# Fitting a nanobody to the helices of CbpM

A lone tryptophan sits on a helix of the chaperone modulatory protein CbpM from Alphaproteobacteria, at a site that mixes acidic and nonpolar side chains.

Target sequence: MAAITHVFTIARVAELLGEDEDWLREISVEMEPEDGIISVYSIGDDYTPAFTDFGIDNLRQLVDIYKEDAKQLAAAPDKTKQRP

Starting nanobody: QVQLVESGGGLVQPGGSLRLSCAASGFDSDTFIRTAMGWFRQAPGQGLEAVAAIGPIDNNTYYADSVKGRFTISRDNSKNTLYLQMNSLRAEDTAVYYCAARVRDRRRPGEYTEYWGQGTLVTVSS

Predicted complex (target, then binder):
Amino acid sequence: MAAITHVFTIARVAELLGEDEDWLREISVEMEPEDGIISVYSIGDDYTPAFTDFGIDNLRQLVDIYKEDAKQLAAAPDKTKQRP
Amino acid sequence: QVQLVESGGGLVQPGGSLRLSCAASGFDSDTFIRTAMGWFRQAPGQGLEAVAAIGPIDNNTYYADSVKGRFTISRDNSKNTLYLQMNSLRAEDTAVYYCAARVRDRRRPGEYTEYWGQGTLVTVSS
Repeated sequence: MAAITHVFTIARVAELLGEDEDWLREISVEMEPEDGIISVYSIGDDYTPAFTDFGIDNLRQLVDIYKEDAKQLAAAPDKTKQRP
Repeated sequence: QVQLVESGGGLVQPGGSLRLSCAASGFDSDTFIRTAMGWFRQAPGQGLEAVAAIGPIDNNTYYADSVKGRFTISRDNSKNTLYLQMNSLRAEDTAVYYCAARVRDRRRPGEYTEYWGQGTLVTVSS
């Protein structure tokens, strides 16, 4: 079990991934601490999401999933997935 | 409960224009902005055809070759509404048009559900 030696704030991750920070914040709500997301508290009880290397990998996978959805929807529509 | 309701269909002459709307409801506050959406159509006796789709992140758009340059997909995230502007309409555009959304599970983002509207009829006829 490897120790955590560093984390990246969501602002830095947005820069690394080339993605909009607010959008990353919205999709990262789905992540749990076991997925590599943690909160970093600052002066005045401010906090920001931060990510381990594992967290960045998981967030990147989420980004890829969302980016592919429009392409896949257009390529292979499946009305059988409609909920009643 | 997610619901999609199309409107704006009707009878129009060849060369005319229509604008379809798809009002989405039942999304929690951040779901629409994460949701890919599209317009599909089905003419009598034909299979379902993708007309256009729009992505959530970069608003990338996709169009069937048969509609490129004539149709424009757009969305208004503040109103949870998807649009299709249809110009230079032709008889072969006659179909029932459906709005669809691919909604990811918040807790299992590998899982998704596709929701569909009931459709709106577009008839292009002299």

All structures and outcomes here are computed predictions, untested by experiment. Numbering runs sequentially along each chain, without an antibody scheme. Mutations are always in the binder and are made on the working design, the best so far.

## R104T, R106Y and T113W

Q: What is your best estimate: do these CDR3 mutations strengthen, weaken or preserve binding?

A: They weaken it greatly, by this prediction. Beforehand, binder Arg104 forms a salt bridge with target Asp69 and lies against Ile65 and Tyr66. Binder Arg106 grazes the target, and Thr113 meets target Arg83. The variant cannot be placed reliably, so the lost salt bridge is only a possible cause.

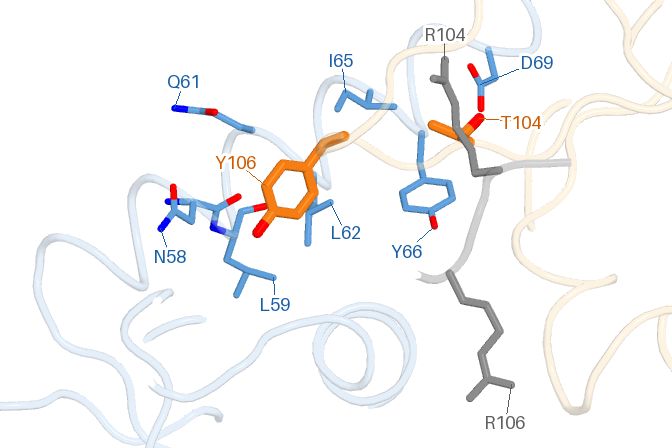
R106Y and R104T are laid onto the earlier pose near target Leu62, Ile65, Tyr66 and Asp69, with old side chains gray, new ones orange and target residues blue. These views use one predicted model apiece and draw its polar contacts as dashes; a bond that most other predictions lack is treated as absent in the text.

## P56S and N60D

Q: True or false: this CDR2 variant and the working design bind about equally?

A: False; the variant is predicted to bind better. Binder Pro56 rests on target Tyr66, whereas serine hydrogen-bonds to target Trp23. Binder Asp60 reaches target Lys67, where asparagine has no lasting contact. These gains may outweigh its closeness to the negative target Asp69. Both mutations carry forward.

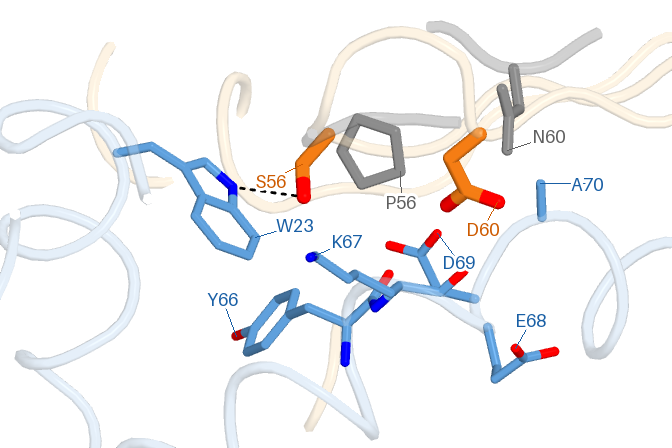
N60D and P56S are shown with target Trp23, Tyr66, Lys67 and Asp69.

## D30S and E114Y

Q: Is binding preserved with D30S in CDR1 and E114Y in CDR3?

A: Preserved and improved, in the model. Serine removes a negative charge beside target Glu26, probably easing repulsion. Tyrosine trades a hydrogen bond to the backbone of target Asp78 for contact with Leu73, Ala76 and Lys81, whose hydrocarbon surfaces suit a ring. Either could be responsible, and both are kept.

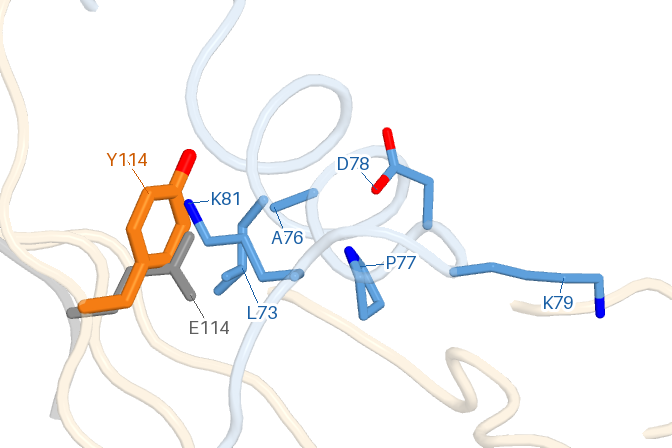
E114Y is shown with target Leu73, Ala76, Asp78 and Lys81.

## R34Y and R102K

Q: Which binds more tightly, this variant or the working design?

A: The working design, by a wide predicted margin. In CDR1, Arg34 spans target Glu26, Ile27 and Val29 and hydrogen-bonds to Tyr66. Tyrosine instead lies against target Trp23 and Glu26, and the binder shifts. In CDR3, Lys102 retains the salt bridge to target Asp69, making the loss of binder Arg34 the likelier cause.

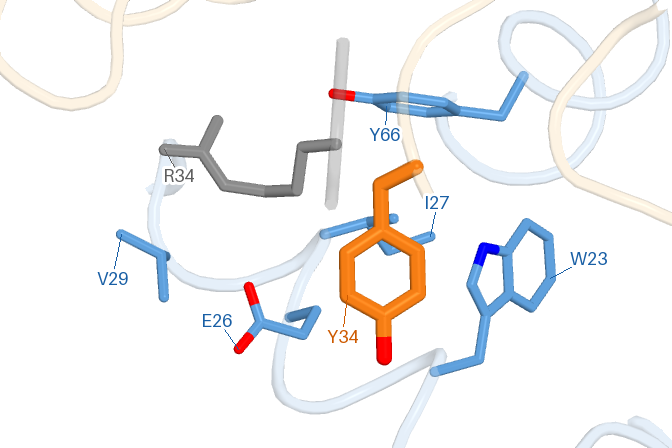
R34Y is shown with target Trp23, Glu26, Val29 and Tyr66.

## A100E and Y115Q

Q: Can I order this CDR3 variant without worrying about losing binding?

A: No, binding is expected to drop. Binder Ala100 only brushes target Leu73, while glutamate forms a salt bridge with target Lys81. Neither residue at binder position 115 holds a contact. Binder Ala53 and Tyr114 both leave target Leu73, suggesting that the new charge pair cannot repay the lost packing.

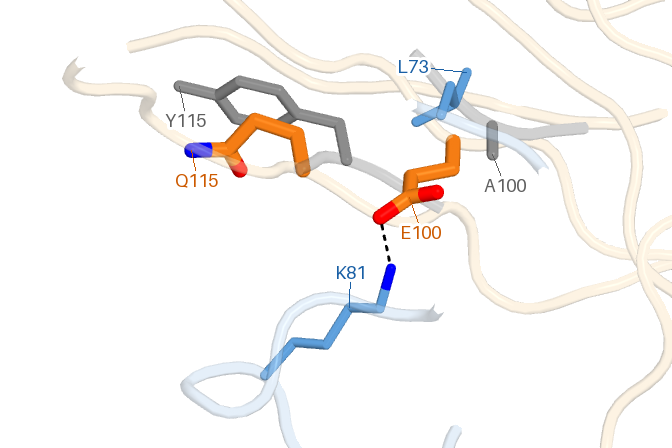
A100E and Y115Q are shown with target Leu73 and Lys81.

## S29E, D60N and Y114D

Q: Would you estimate that these mutations strengthen, weaken or preserve binding?

A: They weaken it, as modelled. Binder Asp114 gives up tyrosine's patch around target Leu73 for the backbone of Asp78. Binder Asn60 exchanges a hydrogen bond to target Ala70 for bonds to Tyr66 and Asp69, while CDR1 position 29 stays out of contact. Binder Arg102 also loses its salt bridge, so the cost may be shared.

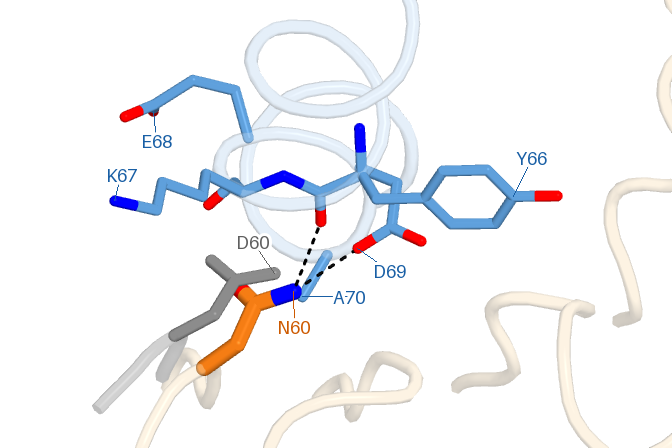
D60N is shown with target Tyr66, Lys67, Asp69 and Ala70.

## A53Q and R106S

Q: Claim: this variant binds about as well as the working design. True or false?

A: False; its predicted binding is far worse. Ala53 in CDR2 fits against target Ala70 and Leu73, where glutamine may be too long and polar. Arg106 in CDR3 hydrogen-bonds to the backbone of target Val29, probably beyond serine's reach. With no dependable model of the variant complex, both explanations are tentative.

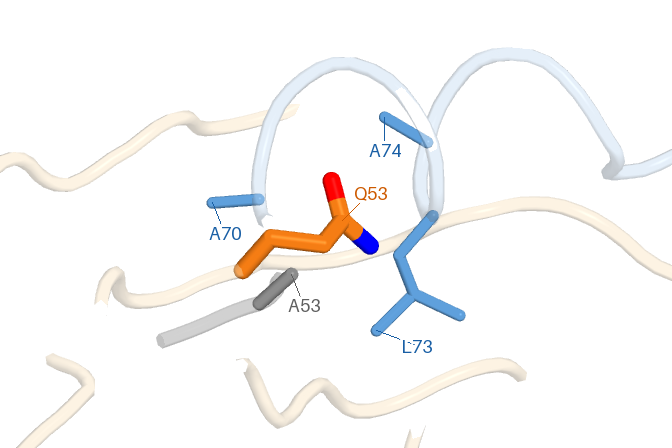
A53Q is shown with target Ala70, Leu73 and Ala74.

## I33S and S56P

Q: Does this variant preserve binding?

A: No, computed binding is sharply reduced. In CDR1, Ser33 replaces isoleucine's packing against target Glu26 with a hydrogen bond. Binder Pro56 lacks serine's hydroxyl, though its backbone bonds to target Trp23 and it touches Tyr66. Binder Asp60 lets go of target Ala70, hinting that rigid proline repositions CDR2.

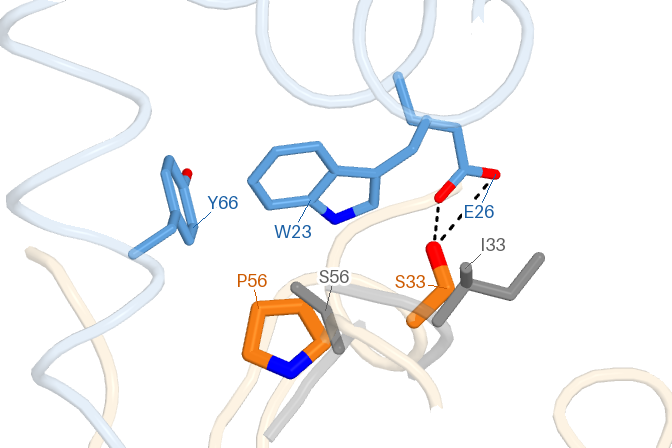
S56P and I33S are shown with target Trp23, Glu26 and Tyr66.

## I54T and T61W

Q: Compare this CDR2 variant with the working design: which binds more tightly?

A: Neither; they look equivalent in the prediction. Both positions merely skim target Ala70 before and after, which may explain why such different side chains are tolerated. The working design stays unchanged.

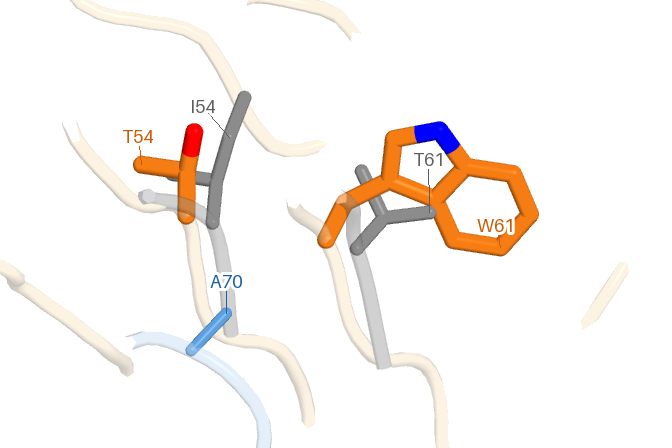
T61W and I54T are shown with target Ala70.

## D60N and Y114E

Q: Can I order this pair without fear of losing binding?

A: Yes, binding is expected to hold steady, though the pair is not carried forward. Binder Glu114 leaves target Leu73 for Pro77 and Asp78. Binder Asn60 leaves target Ala70 but hydrogen-bonds to Asp69 and the backbones of Tyr66 and Lys67. These contacts may compensate for losing the ring and the salt bridge from binder Arg102.

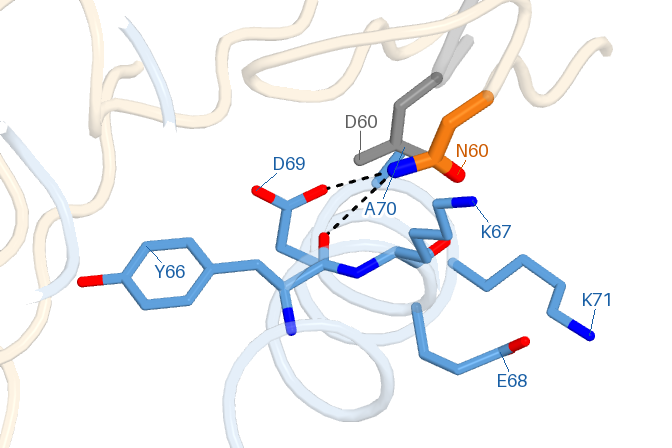
D60N is shown with target Tyr66, Lys67, Asp69 and Ala70.

## R34K and G38K

Q: What is your estimate for these CDR1 mutations: stronger, weaker or unchanged binding?

A: Much weaker, by this prediction, and no reliable binding arrangement emerges. Lysine keeps the charge of binder Arg34 but lacks its flat, branched tip, which may be needed at target Tyr66. Binder Gly38 lies just within reach of target Leu73, where a long, charged replacement might not fit.

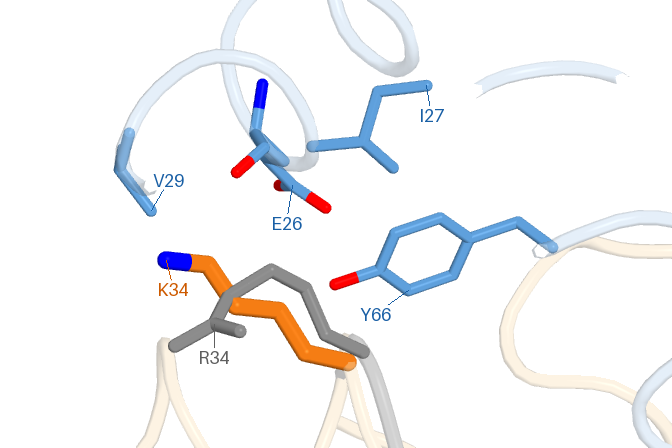
R34K is laid onto the earlier pose beside target Glu26, Ile27, Val29 and Tyr66.

## A53V and Y114N

Q: True or false: this variant and the working design bind about equally?

A: False; the variant binds far worse in the model. Binder Val53 keeps alanine's contacts and adds target Ala74, but binder Asn114 holds none of tyrosine's. Binder Asp60 also detaches from target Lys67 and Ala70. The missing ring, a bulkier valine displacing CDR2, or both could be responsible.

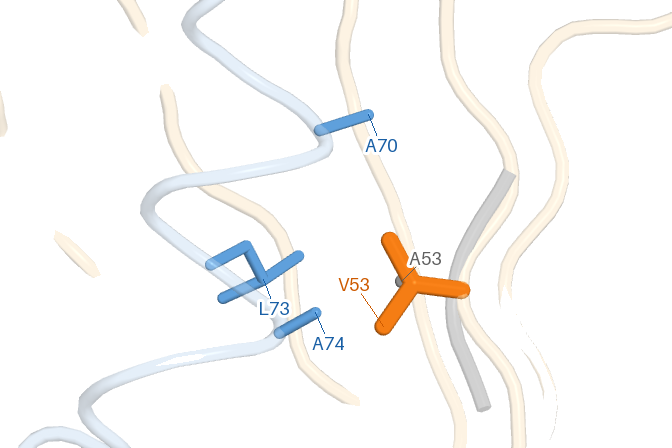
A53V is shown with target Ala70, Leu73 and Ala74.

## S56P and D60N

Q: Is binding preserved when these CDR2 positions revert to their starting residues?

A: No, predicted binding falls steeply. Proline touches target Trp23 and Tyr66 without serine's hydrogen bond, and asparagine bonds to the backbone of target Lys67 instead of Ala70. Because D60N is tolerated alongside Y114E, proline is the stronger suspect.

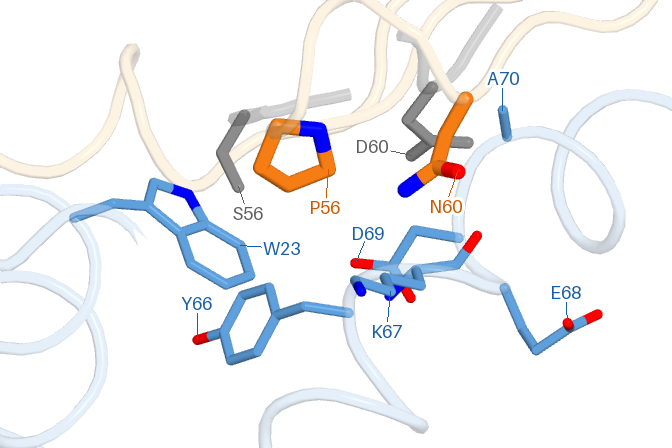
D60N and S56P are shown with target Trp23, Tyr66, Lys67 and Ala70.

## D28S, I57A and D58P

Q: Which holds the target more tightly, this variant or the working design?

A: The variant, as computed. In CDR2, Ala57 maintains isoleucine's contact with target Trp23, and Pro58 adds one that aspartate does not make. Proline rings often sit well against aromatic faces, a plausible source of the gain. CDR1 position 28 has no lasting contact either way, but its contribution cannot be separated. All three carry forward.

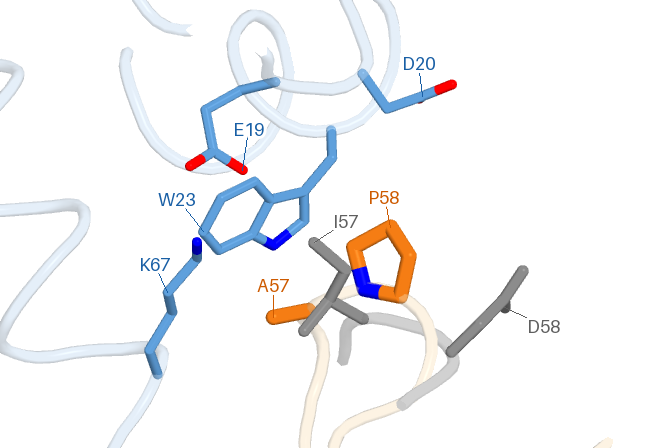
I57A and D58P are shown with target Glu19, Asp20, Trp23 and Lys67.

## S30T, A57K and R104E

Q: Can I order this variant without risking binding?

A: No, a large drop is predicted. Binder Arg104 now pairs with target Glu30, so glutamate probably turns attraction into repulsion. Binder Lys57 stays on target Trp23 and adds a salt bridge to Glu19 without rescuing the design. Binder position 30 remains peripheral.

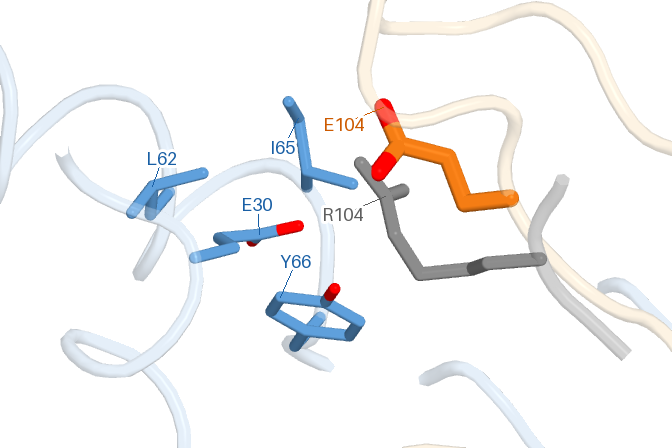
R104E is shown with target Glu30, Ile65 and Tyr66.

## S56P and D60N beside Ala57 and Pro58

Q: In this altered binder loop, would the two reversions strengthen, weaken or preserve binding?

A: Weaken it greatly, by the computed estimate. Proline settles against target Tyr66 and Asp69, forfeiting the hydrogen bond to Trp23, and binder Arg34 loses its bond to target Tyr66. Asparagine retains the backbone bond to target Ala70, again pointing toward proline as the problem.

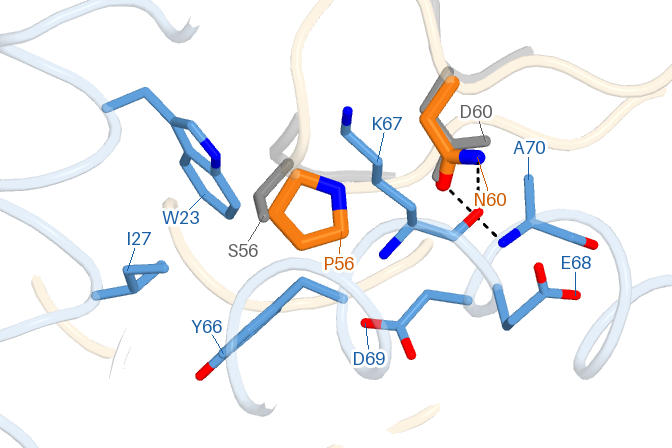
D60N and S56P are shown with target Trp23, Tyr66, Asp69 and Ala70.

## D60R and Y114D

Q: Claim: this variant matches the working design in binding. True or false?

A: False; it is predicted to bind worse. Binder Arg60 leaves target Ala70 and brings positive charge beside Lys67. Binder Asp114 exchanges target Leu73 and Ala76 for Asp78, and binder Arg102 loses its salt bridge. Repulsion and lost packing may both contribute.

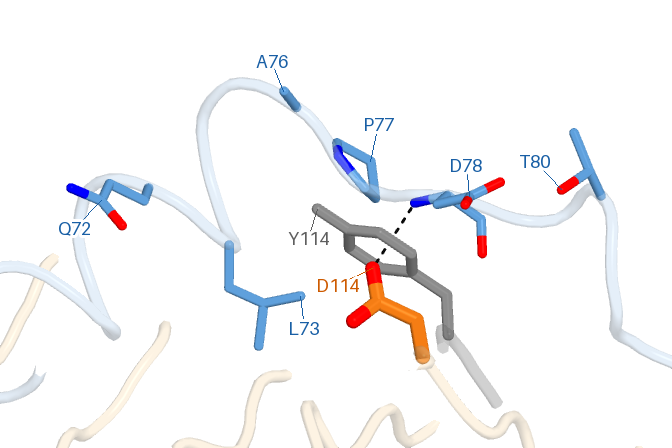
Y114D is shown with target Leu73, Ala76 and Asp78.

## What this target wants

The best design carries D28S, D30S, P56S, I57A, D58P, N60D and E114Y. It is predicted to bind far better than the start, with a confidently modelled interface.

Final sequence: QVQLVESGGGLVQPGGSLRLSCAASGFSSSTFIRTAMGWFRQAPGQGLEAVAAIGSAPNDTYYADSVKGRFTISRDNSKNTLYLQMNSLRAEDTAVYYCAARVRDRRRPGEYTYYWGQGTLVTVSS

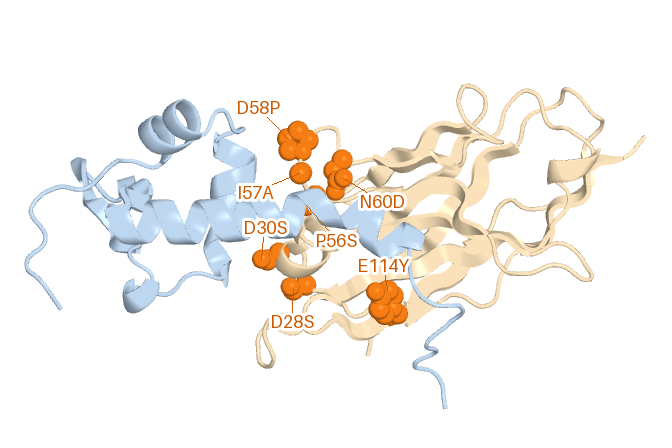
The final complex shows the target in pale blue and the binder in pale orange, with side chains that differ from the start as orange spheres.

The predictions favor arginines facing the acidic helices: binder Arg34 and Arg104 at target Glu30 and Tyr66, and binder Arg102 at target Asp69. Around target Trp23, they favor a hydrogen bond from binder Ser56 and compact packing from Ala57 and Pro58. Target Leu73 appears to suit the binder's small Ala53 and aromatic Tyr114, with binder Asp60 nearby on target Ala70. Glutamate at binder position 114 paired with asparagine at 60 does about as well.

Because every design changes several residues, the warnings are inferences. On the binder, the predictions argue against replacing Arg34, restoring proline at 56, enlarging Ala53, or putting a short polar residue at 114. They also discourage acids facing target Glu26 or Glu30, and positive charge beside target Lys67.